Student: How does a binder grip a site that mixes exposed tryptophans, charges of both signs and polar loop backbone? The target is a DUF6504 domain-containing protein from Alicyclobacillus, and the binder is a nanobody.

Target sequence: MTRLVHRPIIVTETMPDTGAPAVFIDRGHKHVVKTVLDRWIESGKWWEGERYRTVYRVMTDTLAIYELELQGGKWTLYRVYD

Starting nanobody: QVQLQESGGGLVQAGGSLRLSCAASGRWEQSTRSGWFRQAPGTEREFVAAIEANQTKWYYADSVKGRFTISIDKAKNTVYLQMNSLKPEDTAVYYCAAFDITLPYQFSPYWGQGTQVTVSS

Modelled complex:
């Protein structure tokens, strides 16, 4: 089961070779990414001028799975797998 | 360069159906996205439908939701627009568009030449 969250987060570390999120803060809690499960690009509504977003599906050291989005330099927590 | 060729337009009675095709050729980048637009005489070109390359999201103008379906055949590098329950107000030239989402200031899609759809009452 998944939940859509759409909440801003702070990515404090990225992986140097890919730019993928390595550590992020959500509601004051630190999350450490152990595995990047998937990465893709969504165009969004390009006909309305929306910037593309890069989506990362990640698994943390607690085995939780999240989808994190980067759009226009801003990171959001999009989806939680629970 | 991407070259786009639309086909499948024609004259149809209201309530009828048409399937438009857009064949893409030339250099097609993985970052390229496709959509359909239309333009009636004396109006601006308007958005009709678009689809994410991984086919996880579909976008439709409110005026066509539930009647039109966009799809991709990646093996044929072709985008389709299935148009059902056609209305006279759907009469327009329909254009396929391609847009490269990785180019930061590319806001001008590549356009095909268009295919005429005429819906009579």
């Amino acid at each position: 089961m998944t939940r859509l969250v759409h909440r801003p987060i702070i990515v404090t570390e990225t992986m140097p070779d890919t730019g993928a999120p390595a550590v992020f803060i959500d509601r004051g809690h630190k999350h450490v990414v152990k595995t990047v499960l998937d990465r893709w690009i969504e165009s969004g509504k390009w006909w309305e001028g929306e910037r593309y977003r890069t989506v990362y599906r990640v698994m943390t050291d607690t085995l939780a799975i999240y989808e994190l989005e980067l759009q226009g330099g801003k990171w959001t927590l999009y989806r939680v797998y629970d | 360069q991407v070259q786009l060729q639309e086909s499948g337009g024609g004259l149809v009675q209201a309530g009828g159906s048409l399937r438009l095709s857009c064949a893409a050729s030339g250099r097609w980048e993985q970052s390229t996205r496709s959509g359909w637009f239309r333009q009636a005489p004396g109006t601006e070109r308007e958005f009709v439908a678009a689809i994410e390359a991984n086919q996880t999201k579909w976008y439709y103008a409110d005026s066509v939701k539930g009647r039109f379906t966009i799809s991709i055949d990646k093996a044929k590098n072709t985008v389709y627009l299935q148009m059902n329950s056609l209305k006279p107000e759907d009469t327009a030239v329909y254009y396929c568009a391609a847009f490269d989402i990785t180019l930061p200031y590319q806001f001008s899609p590549y356009w095909g030449q268009g295919t005429q759809v005429t819906v009579s009452s």

Tutor: It has to cover greasy rings while giving any buried polar group a partner. Every structure and binding outcome we discuss is a computational prediction, not a measurement. Numbering runs sequentially along each chain rather than by an antibody scheme. All replacements are in the binder, and each trial is compared with the working design, the best so far.

Student: The first trial changes arginine 33 to leucine, tyrosine 59 to glycine and isoleucine 101 to valine. Arg33, in CDR1, hydrogen-bonds to target Ile41's backbone. Tyr59, in CDR2, lies against target Gly44, Lys45 and Trp47, and Ile101, in CDR3, against target Ile41, Ser43 and Tyr52.

Tutor: Predicted binding is much weaker, and no reliable pose emerges. Losing a hydrogen-bond donor and a whole ring could each contribute.

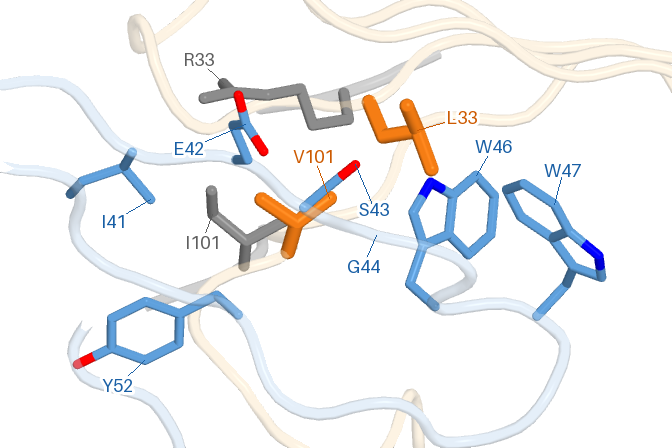
Arginine 33 to leucine and isoleucine 101 to valine, overlaid on the earlier pose near target Ile41, Ser43 and Tyr52, with old side chains gray, new ones orange and target residues blue. Dashes in these pictures mark polar contacts in a single prediction; the text goes by what most predictions agree on, which may be fewer bonds.

Student: What about glutamate 52 to leucine, phenylalanine 99 to valine and isoleucine 101 to lysine? Glu52, in CDR2, hydrogen-bonds to target Ser43 and Gly44, while Phe99, in CDR3, rests on target Trp46.

Tutor: This scores far below the working design, with its placement uncertain. Leucine's side chain cannot hydrogen-bond, and lysine probably brings charge into a greasy contact.

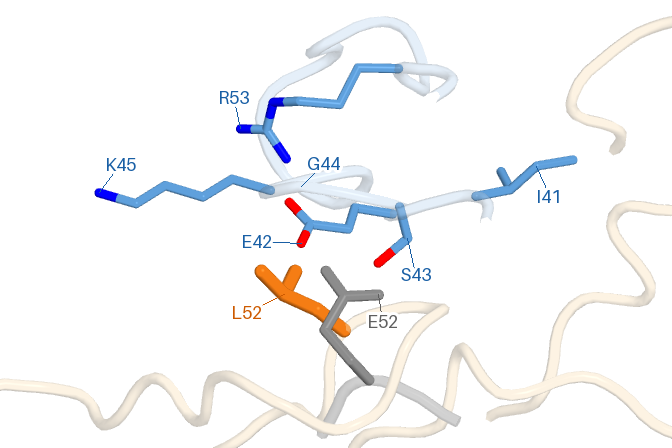
Glutamate 52 to leucine, overlaid on the earlier pose near target Glu42, Ser43 and Gly44.

Student: And glutamate 52 to aspartate with tyrosine 59 to phenylalanine, both touching the target loop around Gly44?

Tutor: The pair is computed to be unfavorable and leaves the pose unresolved. Aspartate may be too short to reach the backbone, or the tyrosine hydroxyl may matter.

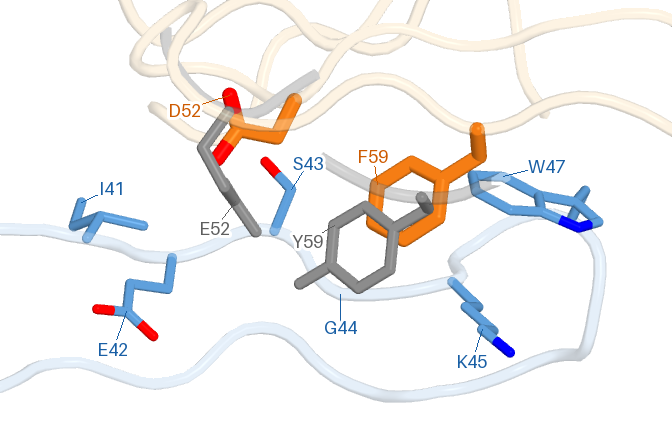
Glutamate 52 to aspartate and tyrosine 59 to phenylalanine, with target Ser43, Gly44 and Trp47.

Student: Next come asparagine 54 to phenylalanine, alanine 97 to valine and phenylalanine 99 to leucine. Asn54, in CDR2, grazes target Trp40, while Ala97 grazes the target Trp46 that Phe99 covers.

Tutor: Predicted binding is weaker. Without a dependable pose, the cause stays open.

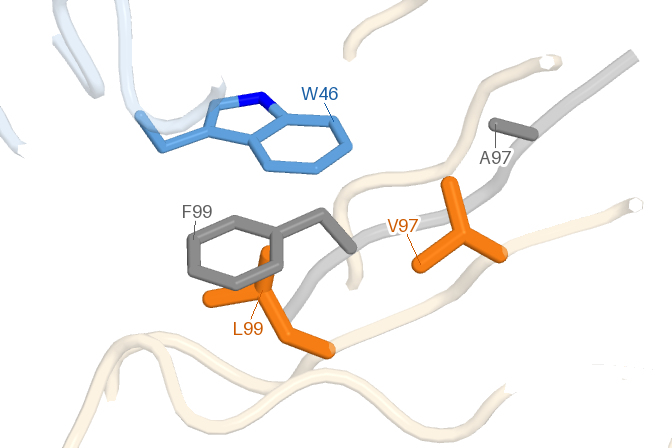
Phenylalanine 99 to leucine and alanine 97 to valine, with target Trp46.

Student: Suppose alanine 97 to valine comes with tyrosine 59 to threonine and proline 109 to tryptophan? Pro109, in CDR3, also contacts target Trp46.

Tutor: That is predicted to destabilize the complex, and no clear arrangement appears. Threonine may cover the target loop poorly, and tryptophan may crowd it.

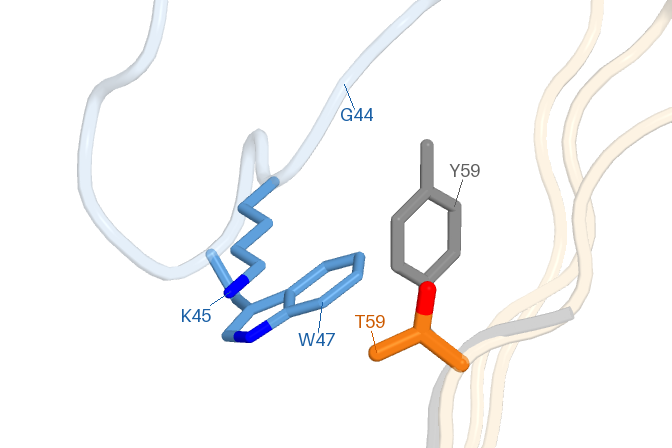
Tyrosine 59 to threonine, overlaid on the earlier pose near target Gly44, Lys45 and Trp47.

Student: What of arginine 33 to histidine with proline 109 to isoleucine? The old residues touch target Ile41 and Ser43, and target Trp46, respectively.

Tutor: Predicted binding is stronger, so both are carried forward. His33 gives up the backbone hydrogen bond but stays against target Ser43, which binder Phe99 now reaches too. Ile109 keeps the contact with target Trp46, and binder Trp111 joins it. Better enclosure of that ring may explain the gain.

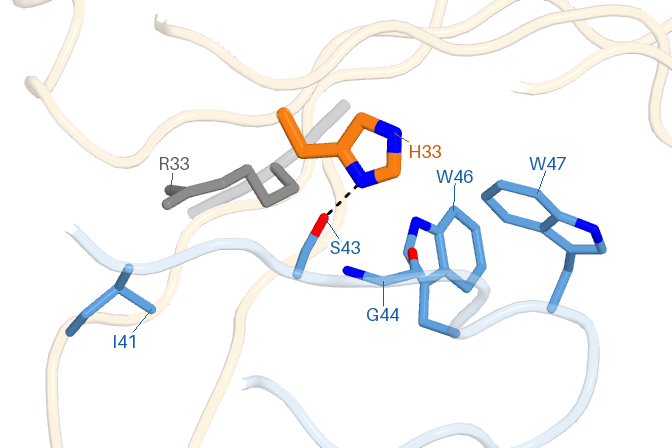
Arginine 33 to histidine, with target Ile41, Ser43 and Trp46.

Student: Now glutamate 52 to phenylalanine and serine 108 to proline. Glu52 bonds to the target loop but sits near the like-charged target Glu42; Ser108 has no lasting contact.

Tutor: The variant scores far below the working design and has no trustworthy pose. Any relief from repulsion seems outweighed, perhaps by lost hydrogen bonds or proline's constraint on CDR3.

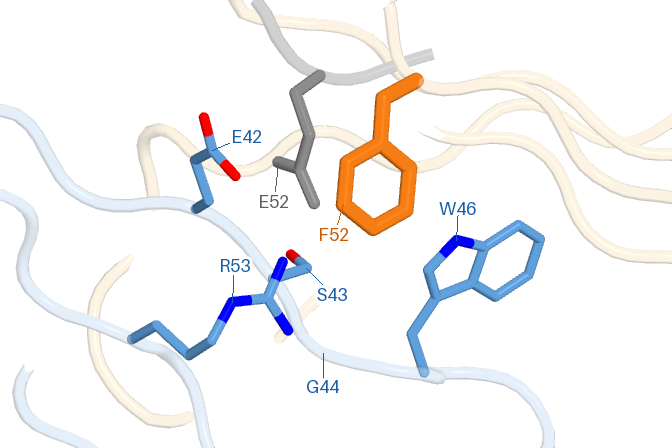
Glutamate 52 to phenylalanine, with target Glu42, Ser43 and Gly44.

Student: How about serine 31 to methionine, threonine 56 to tyrosine and proline 104 to phenylalanine? Ser31 makes no regular contact, Thr56 touches target Trp40 and hydrogen-bonds to target Glu42, and Pro104's backbone bonds to target Tyr52.

Tutor: These are computed to be unfavorable. The binder shifts, Met31 and Tyr56 hold nothing, and Phe104 only brushes target Arg39. Despite new contacts elsewhere, binder Glu52 and Lys57 lose their packing on target Glu42, suggesting that the larger residues disturb CDR2's fit.

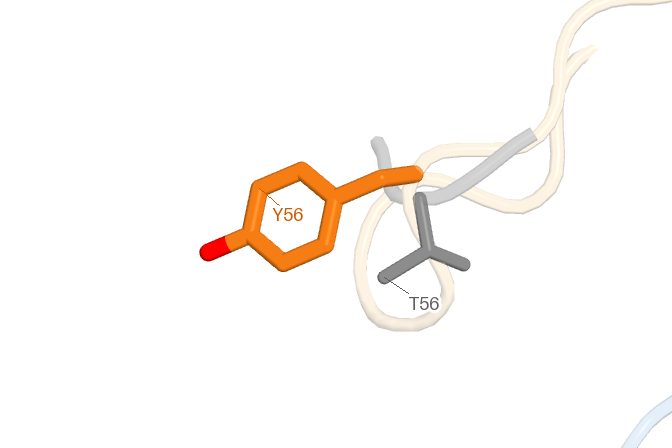
Threonine 56 to tyrosine, with the old binder overlaid on the new pose and no target residue near enough to draw.

Student: And glutamate 52 to phenylalanine, at the target loop, with threonine 32 to asparagine, where there is no stable contact?

Tutor: Predicted binding is much weaker, with no settled pose. Phe52 recurs with a different companion, which casts suspicion on it.

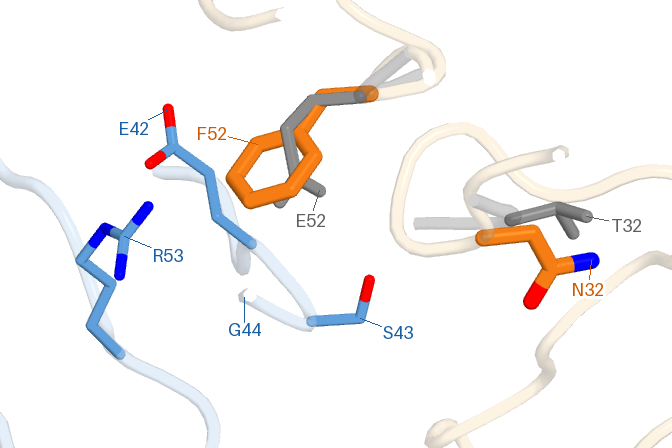
Glutamate 52 to phenylalanine and threonine 32 to asparagine, overlaid on the earlier pose near target Glu42, Ser43 and Gly44.

Student: Take serine 31 to leucine, alanine 50 to phenylalanine and glutamate 52 to threonine. Of these, Ala50 is the one against target Trp47.

Tutor: They are predicted to destabilize the complex greatly, leaving its geometry unclear. Threonine probably lacks glutamate's reach, and a ring at binder position 50 may not fit.

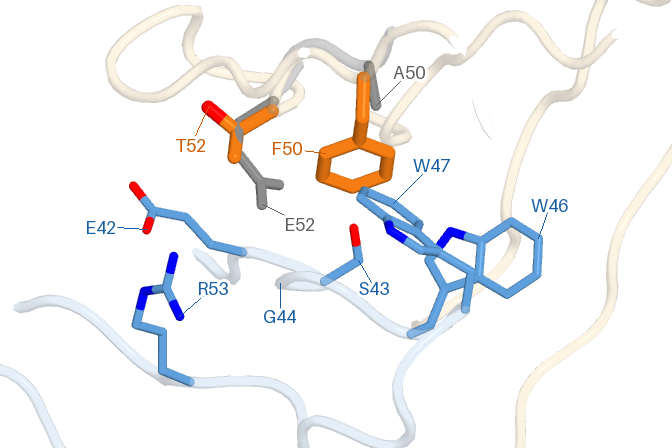
Glutamate 52 to threonine and alanine 50 to phenylalanine, overlaid on the earlier pose near target Ser43, Gly44 and Trp47.

Student: What about histidine 33 to arginine, glutamate 52 to leucine and asparagine 54 to arginine? The first two touch target Ser43, and Asn54 now rests on target Trp40.

Tutor: This scores far below the working design, again without a reliable pose. Removing the binder's carboxylate is a plausible cause, though not an isolated one.

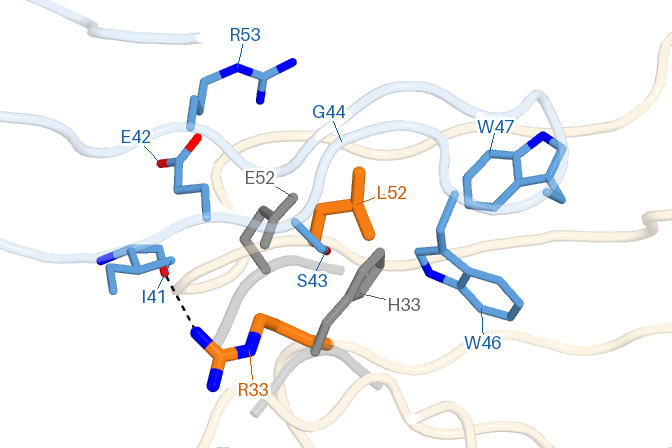
Glutamate 52 to leucine and histidine 33 to arginine, with target Ile41, Ser43 and Gly44.

Student: Then histidine 33 to glutamine, lysine 57 to arginine and isoleucine 101 to valine? His33 meets target Ser43. Lys57, in CDR2, forms salt bridges with target Glu42 and Glu69, and Ile101 touches target Ile41 and Tyr52.

Tutor: The combination is predicted to stabilize the complex and becomes the working design. Gln33 adds hydrogen bonds to target Trp46 and the Gly44 backbone. Binder Arg57 keeps the salt bridges and lies against target Arg53 and Tyr78, while Val101 preserves its predecessor's contacts. Binder Glu52 loses a bond to target Ser43's side chain. Glutamine's amide, both donor and acceptor, may suit this loop, but the credit is shared.

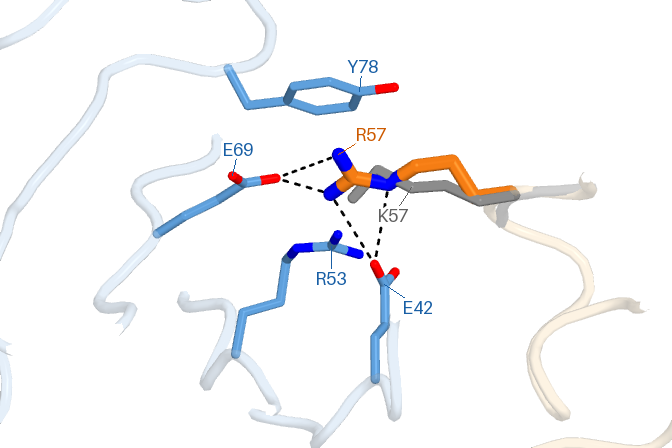
Lysine 57 to arginine, with target Glu42, Arg53, Glu69 and Tyr78.

Student: Next are glutamate 52 to arginine, asparagine 54 to phenylalanine and leucine 103 to valine. These positions contact the target's loop backbone, Trp40 and Ile41, respectively.

Tutor: Predicted binding is much weaker. Arg52 forms a salt bridge with target Glu42, but the binder moves, and its Gln33 loses the bonds to target Gly44 and Trp46. Phe54 and Val103 have no lasting contact. The new charge pair apparently cannot replace the backbone bonds.

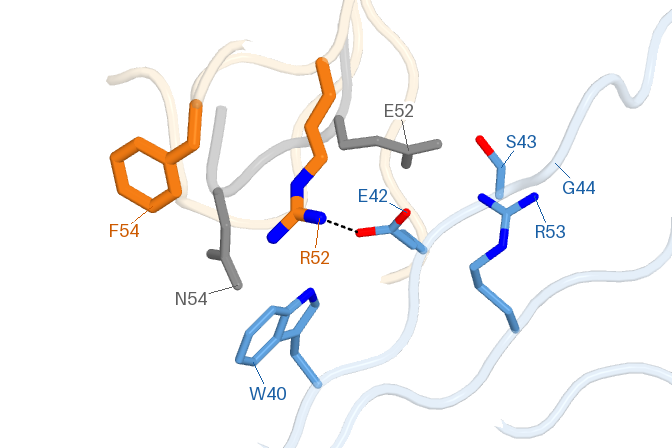
Glutamate 52 to arginine and asparagine 54 to phenylalanine, with target Trp40, Glu42 and Ser43.

Student: And glutamine 55 to isoleucine with phenylalanine 99 to valine? Gln55 has no steady partner, and Phe99 touches target Ser43 and Trp46.

Tutor: Predicted binding is about the same, so the working design stays. Ile55 finds no partner either, Val99 keeps the contacts, and binder Phe107 reaches target Trp46. A ring seems unnecessary at binder position 99.

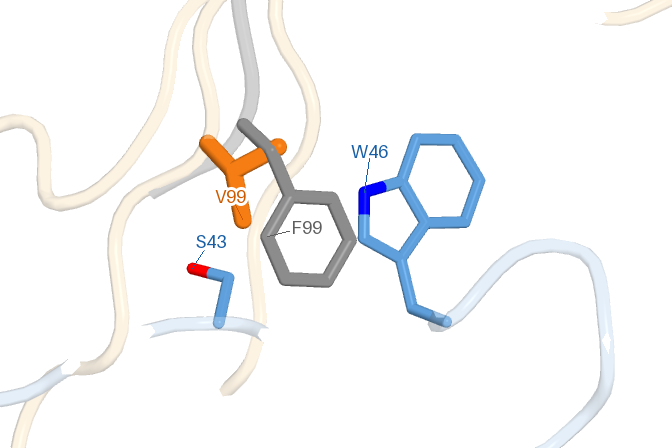
Phenylalanine 99 to valine, with target Ser43 and Trp46.

Student: Suppose phenylalanine 99 to valine accompanies asparagine 54 to arginine and phenylalanine 107 to methionine? Asn54 touches target Trp40, and Phe107, in CDR3, touches target Tyr52.

Tutor: This scores above the working design, and all three are kept. Arg54 still lies on target Trp40 and adds a salt bridge to target Asp38, despite target Arg57 nearby. Met107 joins Val99 on target Trp46, while binder Leu103 leaves target Ile41. Since Val99 looked neutral before, the salt bridge or methionine's flexible fit probably helps. Arg54 also appeared in a losing variant, but one lacking binder Glu52.

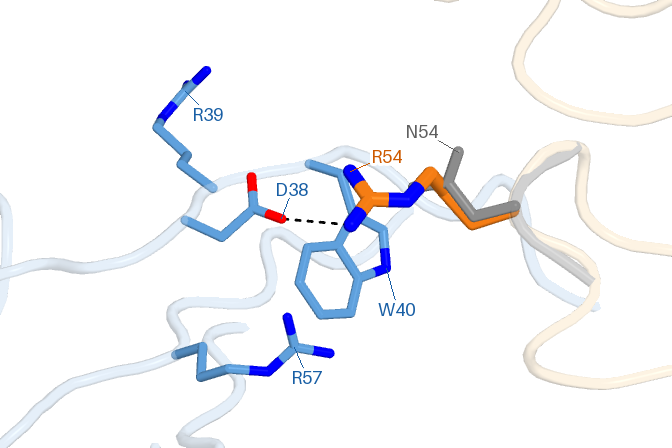
Asparagine 54 to arginine, with target Asp38, Arg39, Trp40 and Arg57.

Student: What about glutamate 52 to lysine and arginine 54 to tyrosine, at the contacts with the target's loop backbone and Asp38?

Tutor: They are computed to be highly unfavorable. Lys52 pairs with target Glu42 and bonds to the Ser43 backbone, but no longer to Gly44. The pose shifts, Tyr54 merely skims target Arg79, and binder Thr32 loses target Ile41 and Ser43. Again, reversing the charge seems to accompany a poorer alignment.

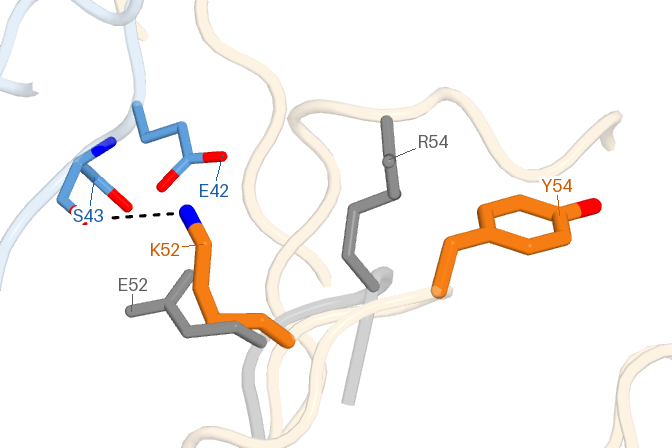
Glutamate 52 to lysine and arginine 54 to tyrosine, with the old binder overlaid on the new pose near target Glu42 and Ser43.

Student: Now glutamine 33 to arginine and tyrosine 59 to phenylalanine. Gln33 bonds to target Gly44 and Trp46; Tyr59 covers the target loop and hydrogen-bonds to target Arg53.

Tutor: Predicted binding is much weaker. Arg33 bonds to target Ile41 and Ser43 instead, possibly displacing binder Thr32, which loses them. Binder Trp111 leaves target Trp46, and Phe59 loses target Gly44 and, lacking a hydroxyl, the Arg53 bond. Either replacement could be costly.

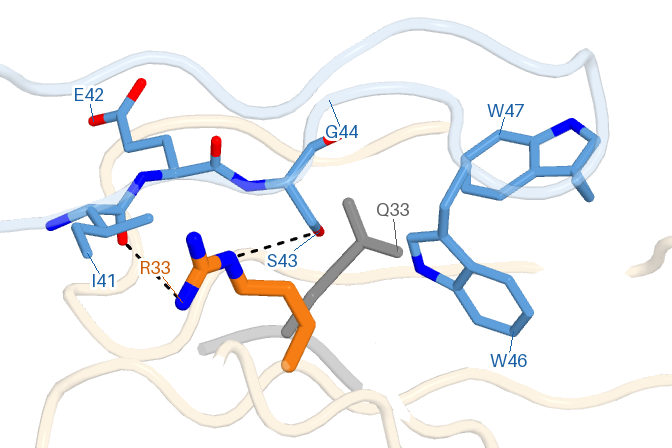
Glutamine 33 to arginine, with target Ile41, Ser43, Gly44 and Trp46.

Student: And glutamine 33 to arginine with arginine 57 to methionine and leucine 103 to serine? Binder Arg57 pairs with target Glu42 and Glu69, and Leu103 brushes target Tyr52.

Tutor: That is predicted to destabilize the complex severely, with no dependable pose. Methionine cannot form salt bridges, which may compound the loss of glutamine.

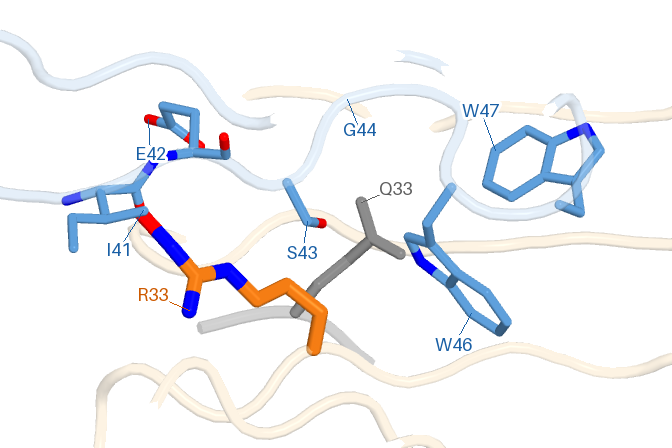
Glutamine 33 to arginine, with target Glu42, Ser43, Gly44 and Trp46.

Student: How do alanine 50 to glutamate and methionine 107 to phenylalanine fare? The old residues contact target Trp47 and Trp46, respectively.

Tutor: They score below the working design. Both contacts persist, binder Glu52 gains a salt bridge to target Arg53, and binder Leu103 regains target Ile41, so the contacts do not explain the decline. Burying a charge against tryptophan is one possibility.

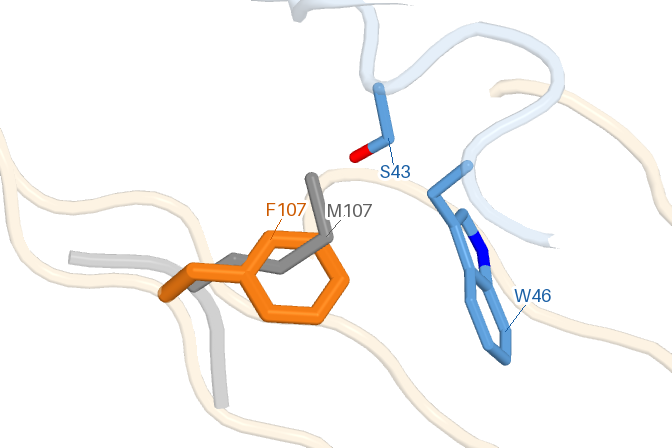
Methionine 107 to phenylalanine, with target Ser43 and Trp46.

Student: Which design is best overall, and what does this target want?

Tutor: The best carries Gln33, Arg54, Arg57, Val99, Val101, Met107 and Ile109. Its predicted binding is much stronger than the starting nanobody's, and its interface is modelled with confidence.

Final nanobody: QVQLQESGGGLVQAGGSLRLSCAASGRWEQSTQSGWFRQAPGTEREFVAAIEARQTRWYYADSVKGRFTISIDKAKNTVYLQMNSLKPEDTAVYYCAAVDVTLPYQMSIYWGQGTQVTVSS

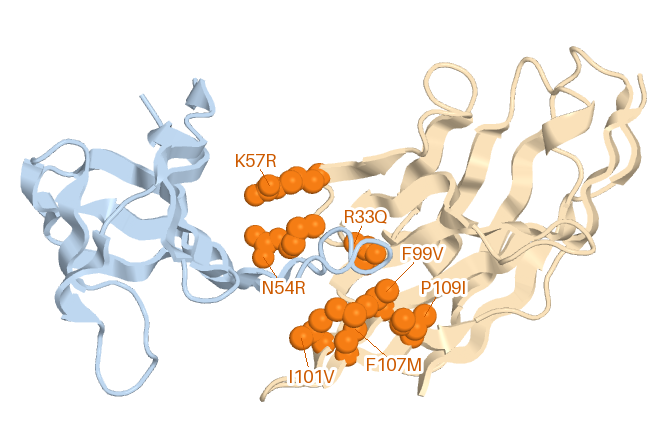
The whole final complex, with the target pale blue, the binder pale orange and side chains that differ from the start as orange spheres.

Tutor: The predictions favor a nonpolar cradle for the target's loop tryptophans. Binder Val99, Met107, Ile109 and framework Phe37 and Trp111 surround target Trp46, while binder Phe37, Phe47, Ala50 and Tyr59 cover target Trp47. Binder Val101 and Tyr105 meet target Tyr52.

They also favor polar partners for target Ser43 and Gly44, supplied by binder Thr32, Gln33 and Glu52. Along the strands, binder Arg54 and Arg57 answer target Asp38, Glu42 and Glu69, and the hydroxyls of binder Thr56 and Tyr59 bond to target Glu42 and Arg53.

Although no replacement appears alone, the predictions argue most consistently against changing binder Glu52, even with a like charge beside it. They also disfavor giving up binder Tyr59, returning to arginine at binder position 33, and putting bulk or charge at position 50 or aromatic rings at positions 54 and 56.